# Reading a nanobody's interface with a DUF4298 protein

The nanobody in this study covers a mostly helical surface on a DUF4298 domain-containing protein from Allobaculum. Tyrosines, phenylalanines and leucines lie there among acidic and amide side chains.

Target sequence: MNDFERMSAKREKKMQDLEDLSSQMSQLLDALKAGQDSLSELYDWYFNGNWLADRDYEENHPLPENQSSGIFSEDGLYNLFQTLDEQCEDLRTGLNLWQKLLNPNDSK

Starting nanobody (VHH) sequence: QVQLVESGGGLVQAGGSLRLACIASGRTSDIKNMAWFRQAPGKEREFVAAIVLIFRREYYGESVKGRFTISRDNAKNTVYLQMNRLKPEDTAVYFCAAVIEKRPGVRLPERYDFWGQGTQVTVSS

Modelled complex:
């Protein structure tokens, strides 16, 4: 295999890797849209809603053994929201770097 | 170990404005939620406003929504309560509260471990 054939194969692989990345970004965007209502509902319930009253009710009326109750831990949702917030910031930073590569003369 | 000092209370005519400050000291980097509560004579302590500091989320009691604004100044470890269009019914001692643990239920006094001494707000008709 000559040098042209080797370089062309490397460029083809890089293109395929970018195509795979593009598919993954589309899937992430769909998941973010689908999860917006869930995030909003849990966020308001935990901080501003009836979380404590519902937790107290569950203590006196336990959920069935096969039903999860991790939503009633004191910091479980808090930790999830913090993780999601940190991940959103990391994505924003990473996407800004990509935009600079795609638009090297965009100062805005 | 968090200490809270309120300031900015006083006497004001109905329709006027006041800005309360809550200055935190001690383990201020650990504070998760801060809130304002108020208590009028003969009444139970009432939720006024809260801020979840890491998420920059604000919550308000129904009687003050649209008139009061909670905000923060990280450089001074200070949380403010801007009170506009004050009514005689707003007359109370206003308390600042804070918690260093990750807790739900920002409207509930029992979810806060640290309290200021309070500042009097009196609204004359």
């Amino acid at each position: 295999m000559n040098d042209f054939e080797r370089m062309s194969a490397k460029r083809e692989k890089k293109m395929q890797d970018l195509e795979d990345l593009s598919s993954q970004m589309s899937q992430l965007l769909d998941a973010l849209k689908a999860g917006q209502d869930s995030l909003s509902e849990l966020y308001d319930w935990y901080f501003n809603g009836n979380w404590l009253a519902d937790r107290d009710y569950e203590e006196n009326h336990p959920l069935p053994e096969n039903q999860s109750s991790g939503i009633f831990s004191e910091d479980g949702l808090y930790n999830l929201f913090q993780t999601l917030d940190e991940q959103c910031e990391d994505l924003r930073t990473g996407l800004n770097l990509w935009q600079k590569l795609l638009n090297p003369n965009d100062s805005k | 170990q968090v200490q809270l000092v309120e300031s900015g209370g006083g006497l004001v005519q109905a329709g006027g404005s006041l800005r309360l400050a809550c200055i935190a000291s001690g383990r201020t980097s650990d504070i998760k939620n801060m809130a304002w509560f108020r208590q009028a004579p003969g009444k139970e302590r009432e939720f006024v406003a809260a801020i979840v500091l890491i998420f920059r989320r604000e919550y308000y009691g129904e009687s003050v929504k649209g008139r009061f604004t909670i905000s923060r100044d990280n450089a001074k470890n200070t949380v403010y309560l801007q009170m506009n269009r004050l009514k005689p019914e707003d007359t109370a001692v206003y308390f600042c509260a804070a918690v260093i643990e990750k807790r739900p239920g920002v409207r509930l006094p029992e979810r806060y471990d640290f309290w200021g001494q309070g500042t009097q707000v009196t609204v004359s008709s």

All structures and outcomes here come from computation, and none has been measured. Residues are numbered sequentially along each chain, without an antibody numbering scheme. Substitutions are always in the binder, whose binding loops are CDR1, CDR2 and CDR3.

## 1. V52->I and L108->M

V52 in CDR2 rests on target F47, and L108 in CDR3 on target L52. What is the predicted binding outcome of V52->I with L108->M?

An improvement, and both are kept. The new residues have the same partners, while binder R111 loses a close approach to the like-charged target R55. Snugger hydrophobic packing or less repulsion could explain the gain, but neither substitution is tested alone.

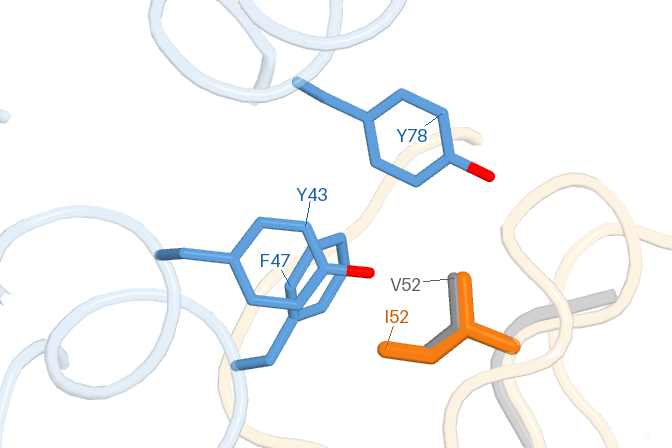
V52->I is shown with target Y43, F47 and Y78, with the old side chain gray, the new one orange and target residues blue. Dashes in these pictures mark polar contacts in a single prediction; a bond that most other predictions lack is treated as absent in the text.

## 2. L53->D

L53 in CDR2 has no lasting contact with the target. Imagine a variant that differs from the best design so far only by L53->D. How would its affinity compare?

Predicted affinity is lower, so leucine stays. Aspartate also finds no steady partner, and binder R111 again approaches target R55. The effect may be indirect, since contacts at position 53 do not explain it.

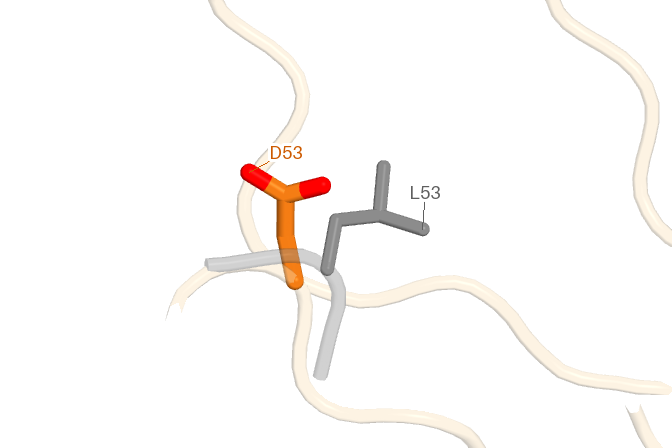
L53->D is shown with no target residue near enough to draw.

## 3. P104->F

P104 in CDR3 lies against target Y46 and W51. Is the P104->F variant expected to bind worse than the best design so far?

Yes, far worse in the prediction, and it is dropped. The binder can no longer be placed reliably on the target. Proline probably shapes the loop and fits a space too small for a phenyl ring.

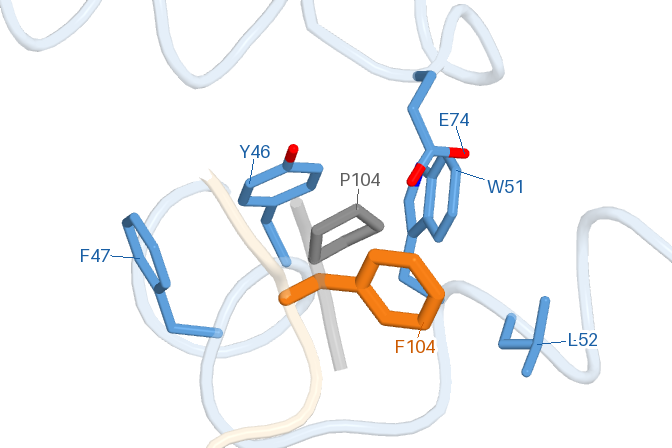
P104->F is shown with target Y46, F47, W51, L52 and E74.

## 4. N33->S

N33 in CDR1 only grazes target Y78. What does N33->S do to predicted binding?

It reduces it, so asparagine stays. Serine makes no steady target contact, and binder I54 loses its packing on target Y78. Asparagine may help position the residues around it.

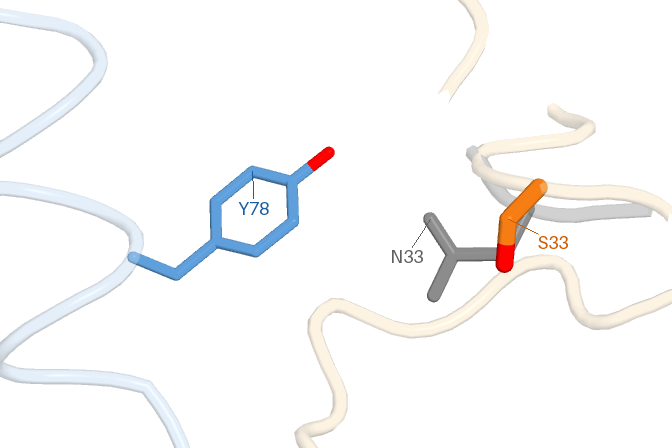
N33->S is shown beside target Y78.

## 5. L53->D and R57->N

In CDR2, L53 has no steady partner, while R57 lies on target Y43 and forms a salt bridge with target D44. How would a variant carrying L53->D and R57->N compare in affinity?

Its predicted affinity is higher, and both substitutions are carried forward. N57 keeps the Y43 contact without the salt bridge, and D53 brushes target D85. Binder I52 now packs against target Y43, and I54 gains a backbone hydrogen bond to that tyrosine and contact with target F81. Binder F55 leaves target F47, Y78 and F81.

CDR2 appears to settle differently. Because L53->D alone is unfavorable, the gain likely comes from R57->N or from the pair acting together.

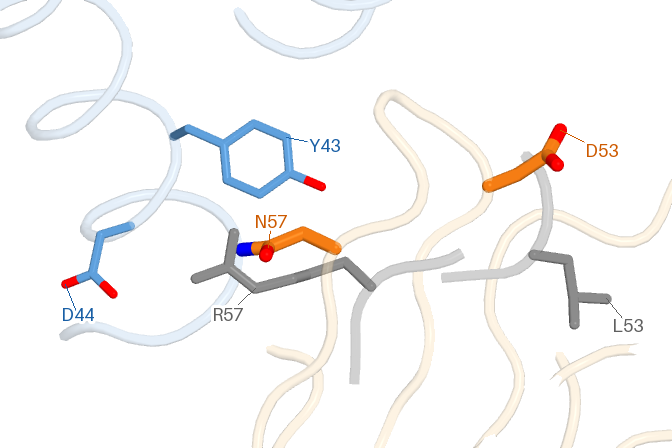
R57->N and L53->D are shown with target Y43 and D44.

## 6. G105->N and R111->Q

In CDR3, G105 forms backbone hydrogen bonds with target Y46 and F47, while R111 touches target L52 and pairs with target E74 in a salt bridge. Does the variant with G105->N and R111->Q bind worse?

No, it is predicted to bind better and becomes the best design so far. N105 keeps the backbone bonds and adds hydrogen bonds to the backbone of target G49 and L52. Q111 only skims target L52. The added bonds plausibly outweigh the lost salt bridge, though the two substitutions' effects cannot be separated.

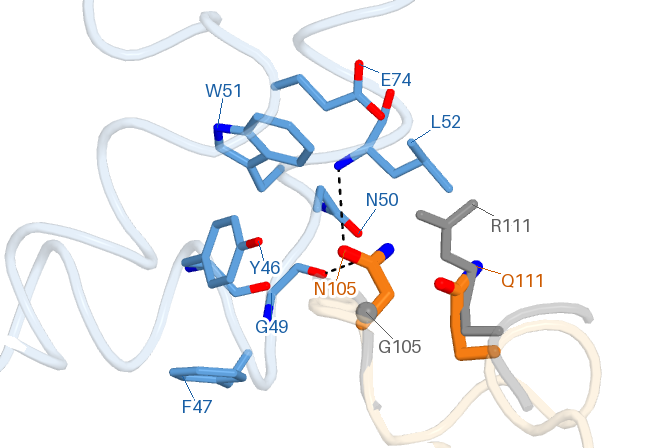
G105->N and R111->Q are shown with target Y46, F47, G49, L52 and E74.

## 7. K102->M and R103->N

In CDR3, K102 lies along target D75 and Y78 and hydrogen-bonds to target N79, while R103 lightly touches target Y46, F47 and Y78. What is the computed outcome of K102->M with R103->N?

A reduction in predicted binding, so neither is kept. M102 contacts target E74 and Y78 without the hydrogen bond, and N103 grazes target F47. Binder N105 also loses its bond to target L52. Lysine's charged tip may suit this acidic patch better, although R103->N could contribute.

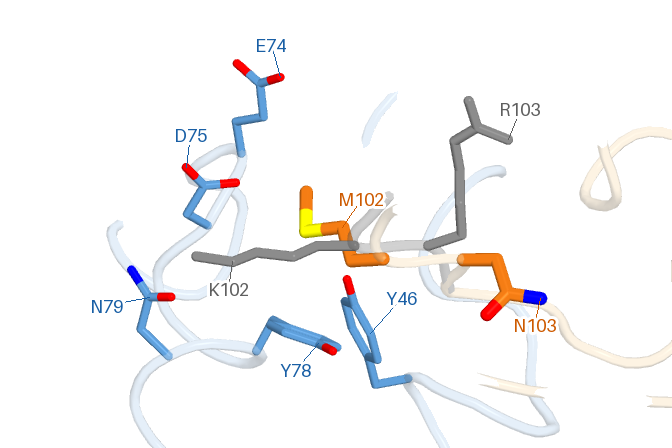
K102->M and R103->N are shown with target Y46, E74, D75, Y78 and N79.

## 8. I54->L and F55->H

In CDR2, I54 contacts target Y78, F81, Q82 and D85, with a backbone hydrogen bond to Y43. Binder F55 sits among target L39, Y43, L84, D85 and C88, with a backbone bond to D85. How would affinity change with I54->L and F55->H?

Modelled affinity is much lower, and the variant is dropped. L54 keeps the packing partners but loses the backbone bond. H55 hydrogen-bonds to target Y43 and touches F81 and D85, but leaves L39, L84 and C88. Binder I52 and Y59 also lose their packing on target Y43. Polar histidine probably suits this hydrophobic patch poorly, though leucine may share the blame.

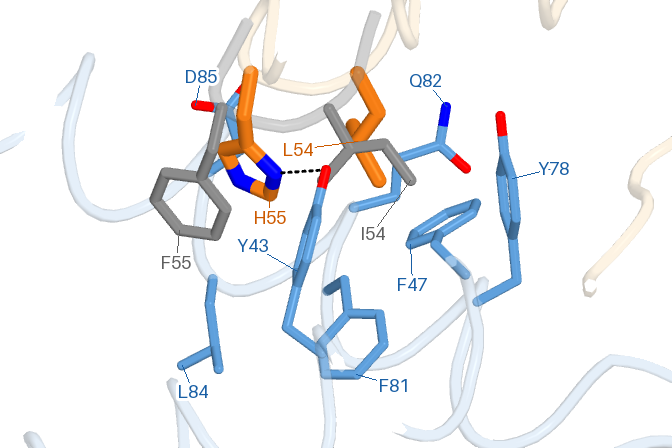
I54->L and F55->H are shown with target Y43, Y78, F81, Q82, L84 and D85.

## 9. N105->Q

N105 in CDR3 hydrogen-bonds to the target backbone at Y46, F47, G49 and L52. Is the N105->Q variant worse at binding than the best design so far?

No, they are predicted to be comparable, and asparagine stays. Q105 bonds to target W51 in place of G49, keeps the other bonds, and lies against G49, N50 and L52. Binder P104 gains contact with target L52, while binder K32 loses target Y78. Either amide seems able to satisfy this stretch of backbone.

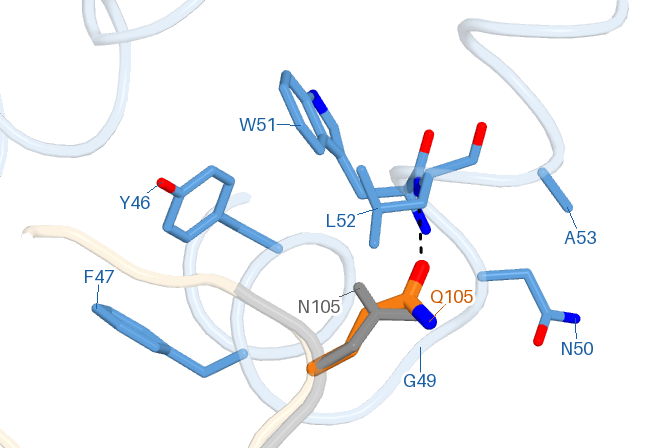
N105->Q is shown with target Y46, F47, G49, N50, W51 and L52.

## 10. F55->V

F55 in CDR2 reaches target L39, Y43, L84, D85 and C88. What is the predicted binding outcome of F55->V?

A large reduction, so phenylalanine stays. V55 touches only target Y43. Binder I54 loses its backbone bond to that residue and its contact with target D85, and binder Y59 trades a hydrogen bond to target D44 for packing on F47. Valine is probably too short to span the patch and hold CDR2 in place.

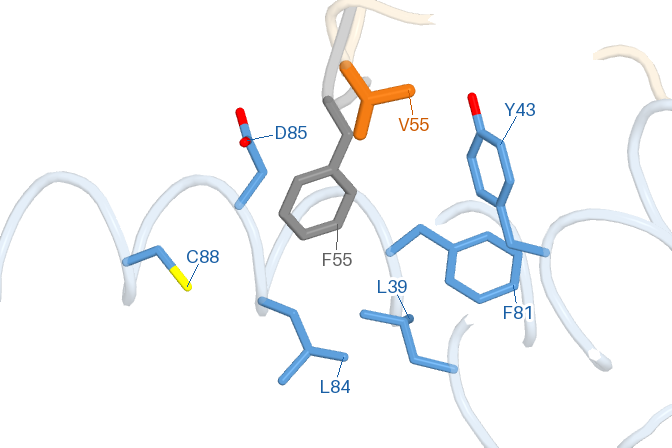
F55->V is shown with target L39, Y43, F81, L84, D85 and C88.

## 11. I54->F and K102->G

Binder I54 meets target Y43, Y78, F81, Q82 and D85, and binder K102 meets target D75, Y78 and N79. Imagine making both I54->F and K102->G. How would affinity compare?

Predicted affinity is far lower, and neither is kept. F54 preserves isoleucine's contacts, whereas G102 merely brushes target Y46 and Y78. Losing lysine's packing and hydrogen bond is a likely cause, but strain from the bulkier F54 cannot be excluded.

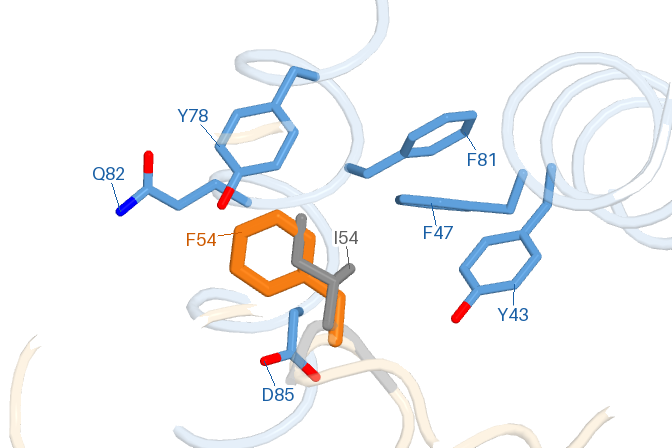
I54->F is shown with target Y43, F47, Y78, F81, Q82 and D85.

## 12. N33->S and M108->L

N33 in CDR1 now grazes target F47, and M108 in CDR3 has no steady partner. Does the variant with N33->S and M108->L bind worse?

Yes, it is predicted to be far worse and is dropped. S33 has no lasting contact, L108 just reaches target L52, and binder K32 loses target Y78. This fits the supporting role suggested for N33 in variant 4, though such small contact changes do not explain the size of the loss.

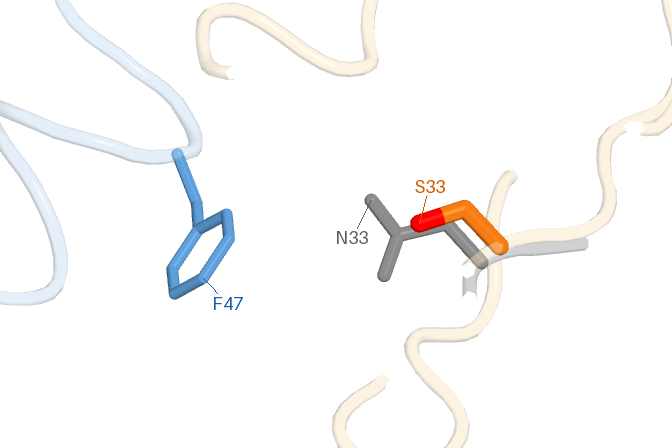
N33->S is shown beside target F47.

## 13. R103->S and R107->G

In CDR3, R103 skims target Y46, F47 and Y78, while R107 lies against target N48 and hydrogen-bonds to it. What do R103->S and R107->G do to predicted binding?

They reduce it greatly, so both arginines stay. The modelled complex is too uncertain for contacts to be read. Removing R107's side chain and adding a flexible glycine may loosen CDR3, but R103->S could matter too.

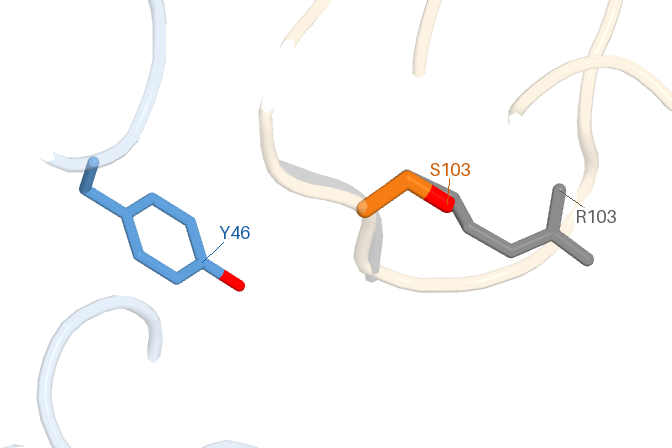
R103->S is shown beside target Y46.

## 14. R56->N and N105->F

R56 in CDR2 lightly touches target D85, and N105 bonds to the target backbone at Y46, F47, G49 and L52. How would a variant with R56->N and N105->F compare in affinity?

Its computed affinity is much lower, and it is dropped. No dependable binding arrangement emerges. Phenylalanine cannot make asparagine's side-chain hydrogen bonds and may crowd the target, while the part played by R56->N is unresolved.

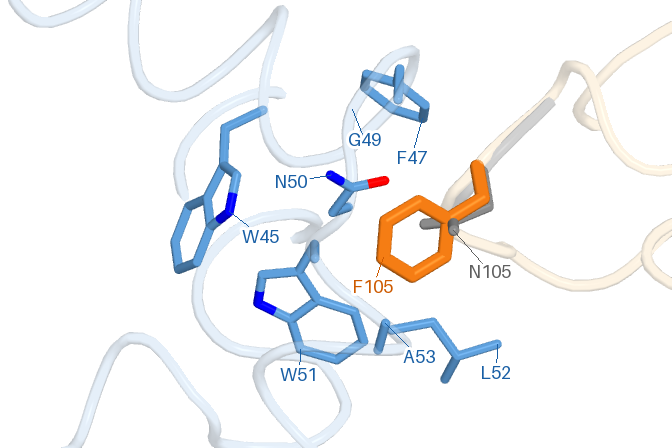
N105->F is laid onto the earlier design's pose, with target F47, G49, N50, W51 and L52.

## 15. N57->V

N57 in CDR2 rests against target Y43. Is the N57->V variant worse at binding than the best design so far?

No, it is predicted to be better, and valine is kept. V57 has the same partner, so the contacts alone do not explain the gain. A compact nonpolar side chain may suit the tyrosine ring and cost less to bury than an amide.

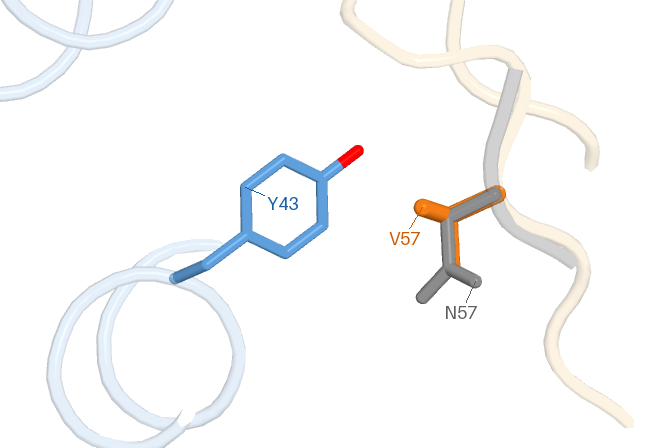
N57->V is shown beside target Y43.

## 16. I52->V and F55->I

In CDR2, I52 lies on target Y43 and F47, and F55 on target L39, Y43, L84, D85 and C88. What is the predicted binding outcome of I52->V with F55->I?

A large reduction, and neither is kept. V52 retains only target F47, and I55 only target Y43 and F47. Binder I54 and Y59 both gain target F47 but lose interactions with Y43, and I54 also leaves target D85. The resemblance to variant 10 points to the missing phenyl ring, though I52->V may add to the loss.

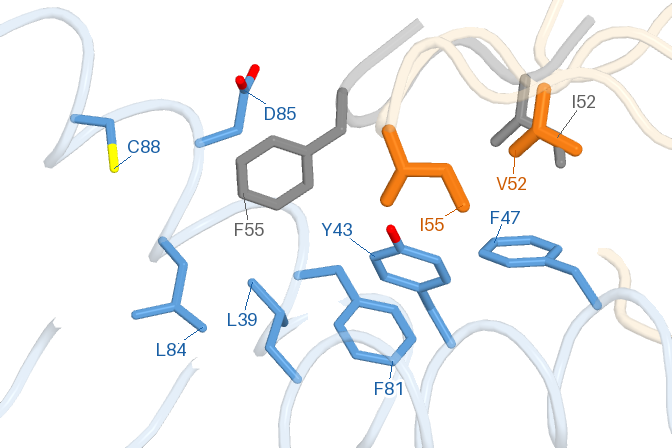
F55->I and I52->V are shown with target L39, Y43, F47, L84, D85 and C88.

## What this target asks of a binder

Variant 15 is the best design overall, with far better predicted binding than the start. It carries V52->I, L53->D, R57->V, G105->N, L108->M and R111->Q.

Final sequence: QVQLVESGGGLVQAGGSLRLACIASGRTSDIKNMAWFRQAPGKEREFVAAIIDIFRVEYYGESVKGRFTISRDNAKNTVYLQMNRLKPEDTAVYFCAAVIEKRPNVRMPEQYDFWGQGTQVTVSS

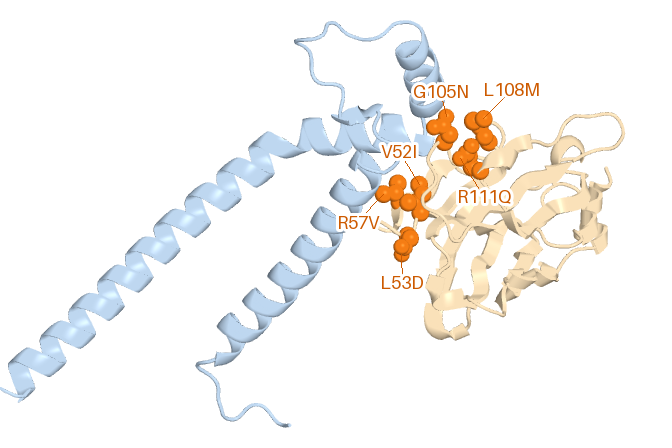
The final complex shows the target in pale blue and the binder in pale orange, with side chains that differ from the start as orange spheres.

The predictions favor a hydrophobic CDR2 face against the target's helices. Binder I52 and V57 cover target Y43, I54 lies across target Y78, F81, Q82 and D85, and the ring of F55 reaches target L39, L84 and C88. Alongside them, binder R56 forms a salt bridge with target D85, and Y59 hydrogen-bonds to target D44.

In CDR3, they favor shape and hydrogen bonding: lysine at 102 beside target D75 and N79, proline at 104 against target Y46 and W51, and an amide at 105 facing the target backbone. Binder V106 makes a backbone bond with target F47, and R107 holds target N48.

The predictions argue against smaller or polar replacements for F55, a bulky ring at 104, and serine at 33, even though N33 hardly touches the target. Removing K102 or R107, or placing phenylalanine at 105, also looks unfavorable, although that evidence comes only from paired substitutions.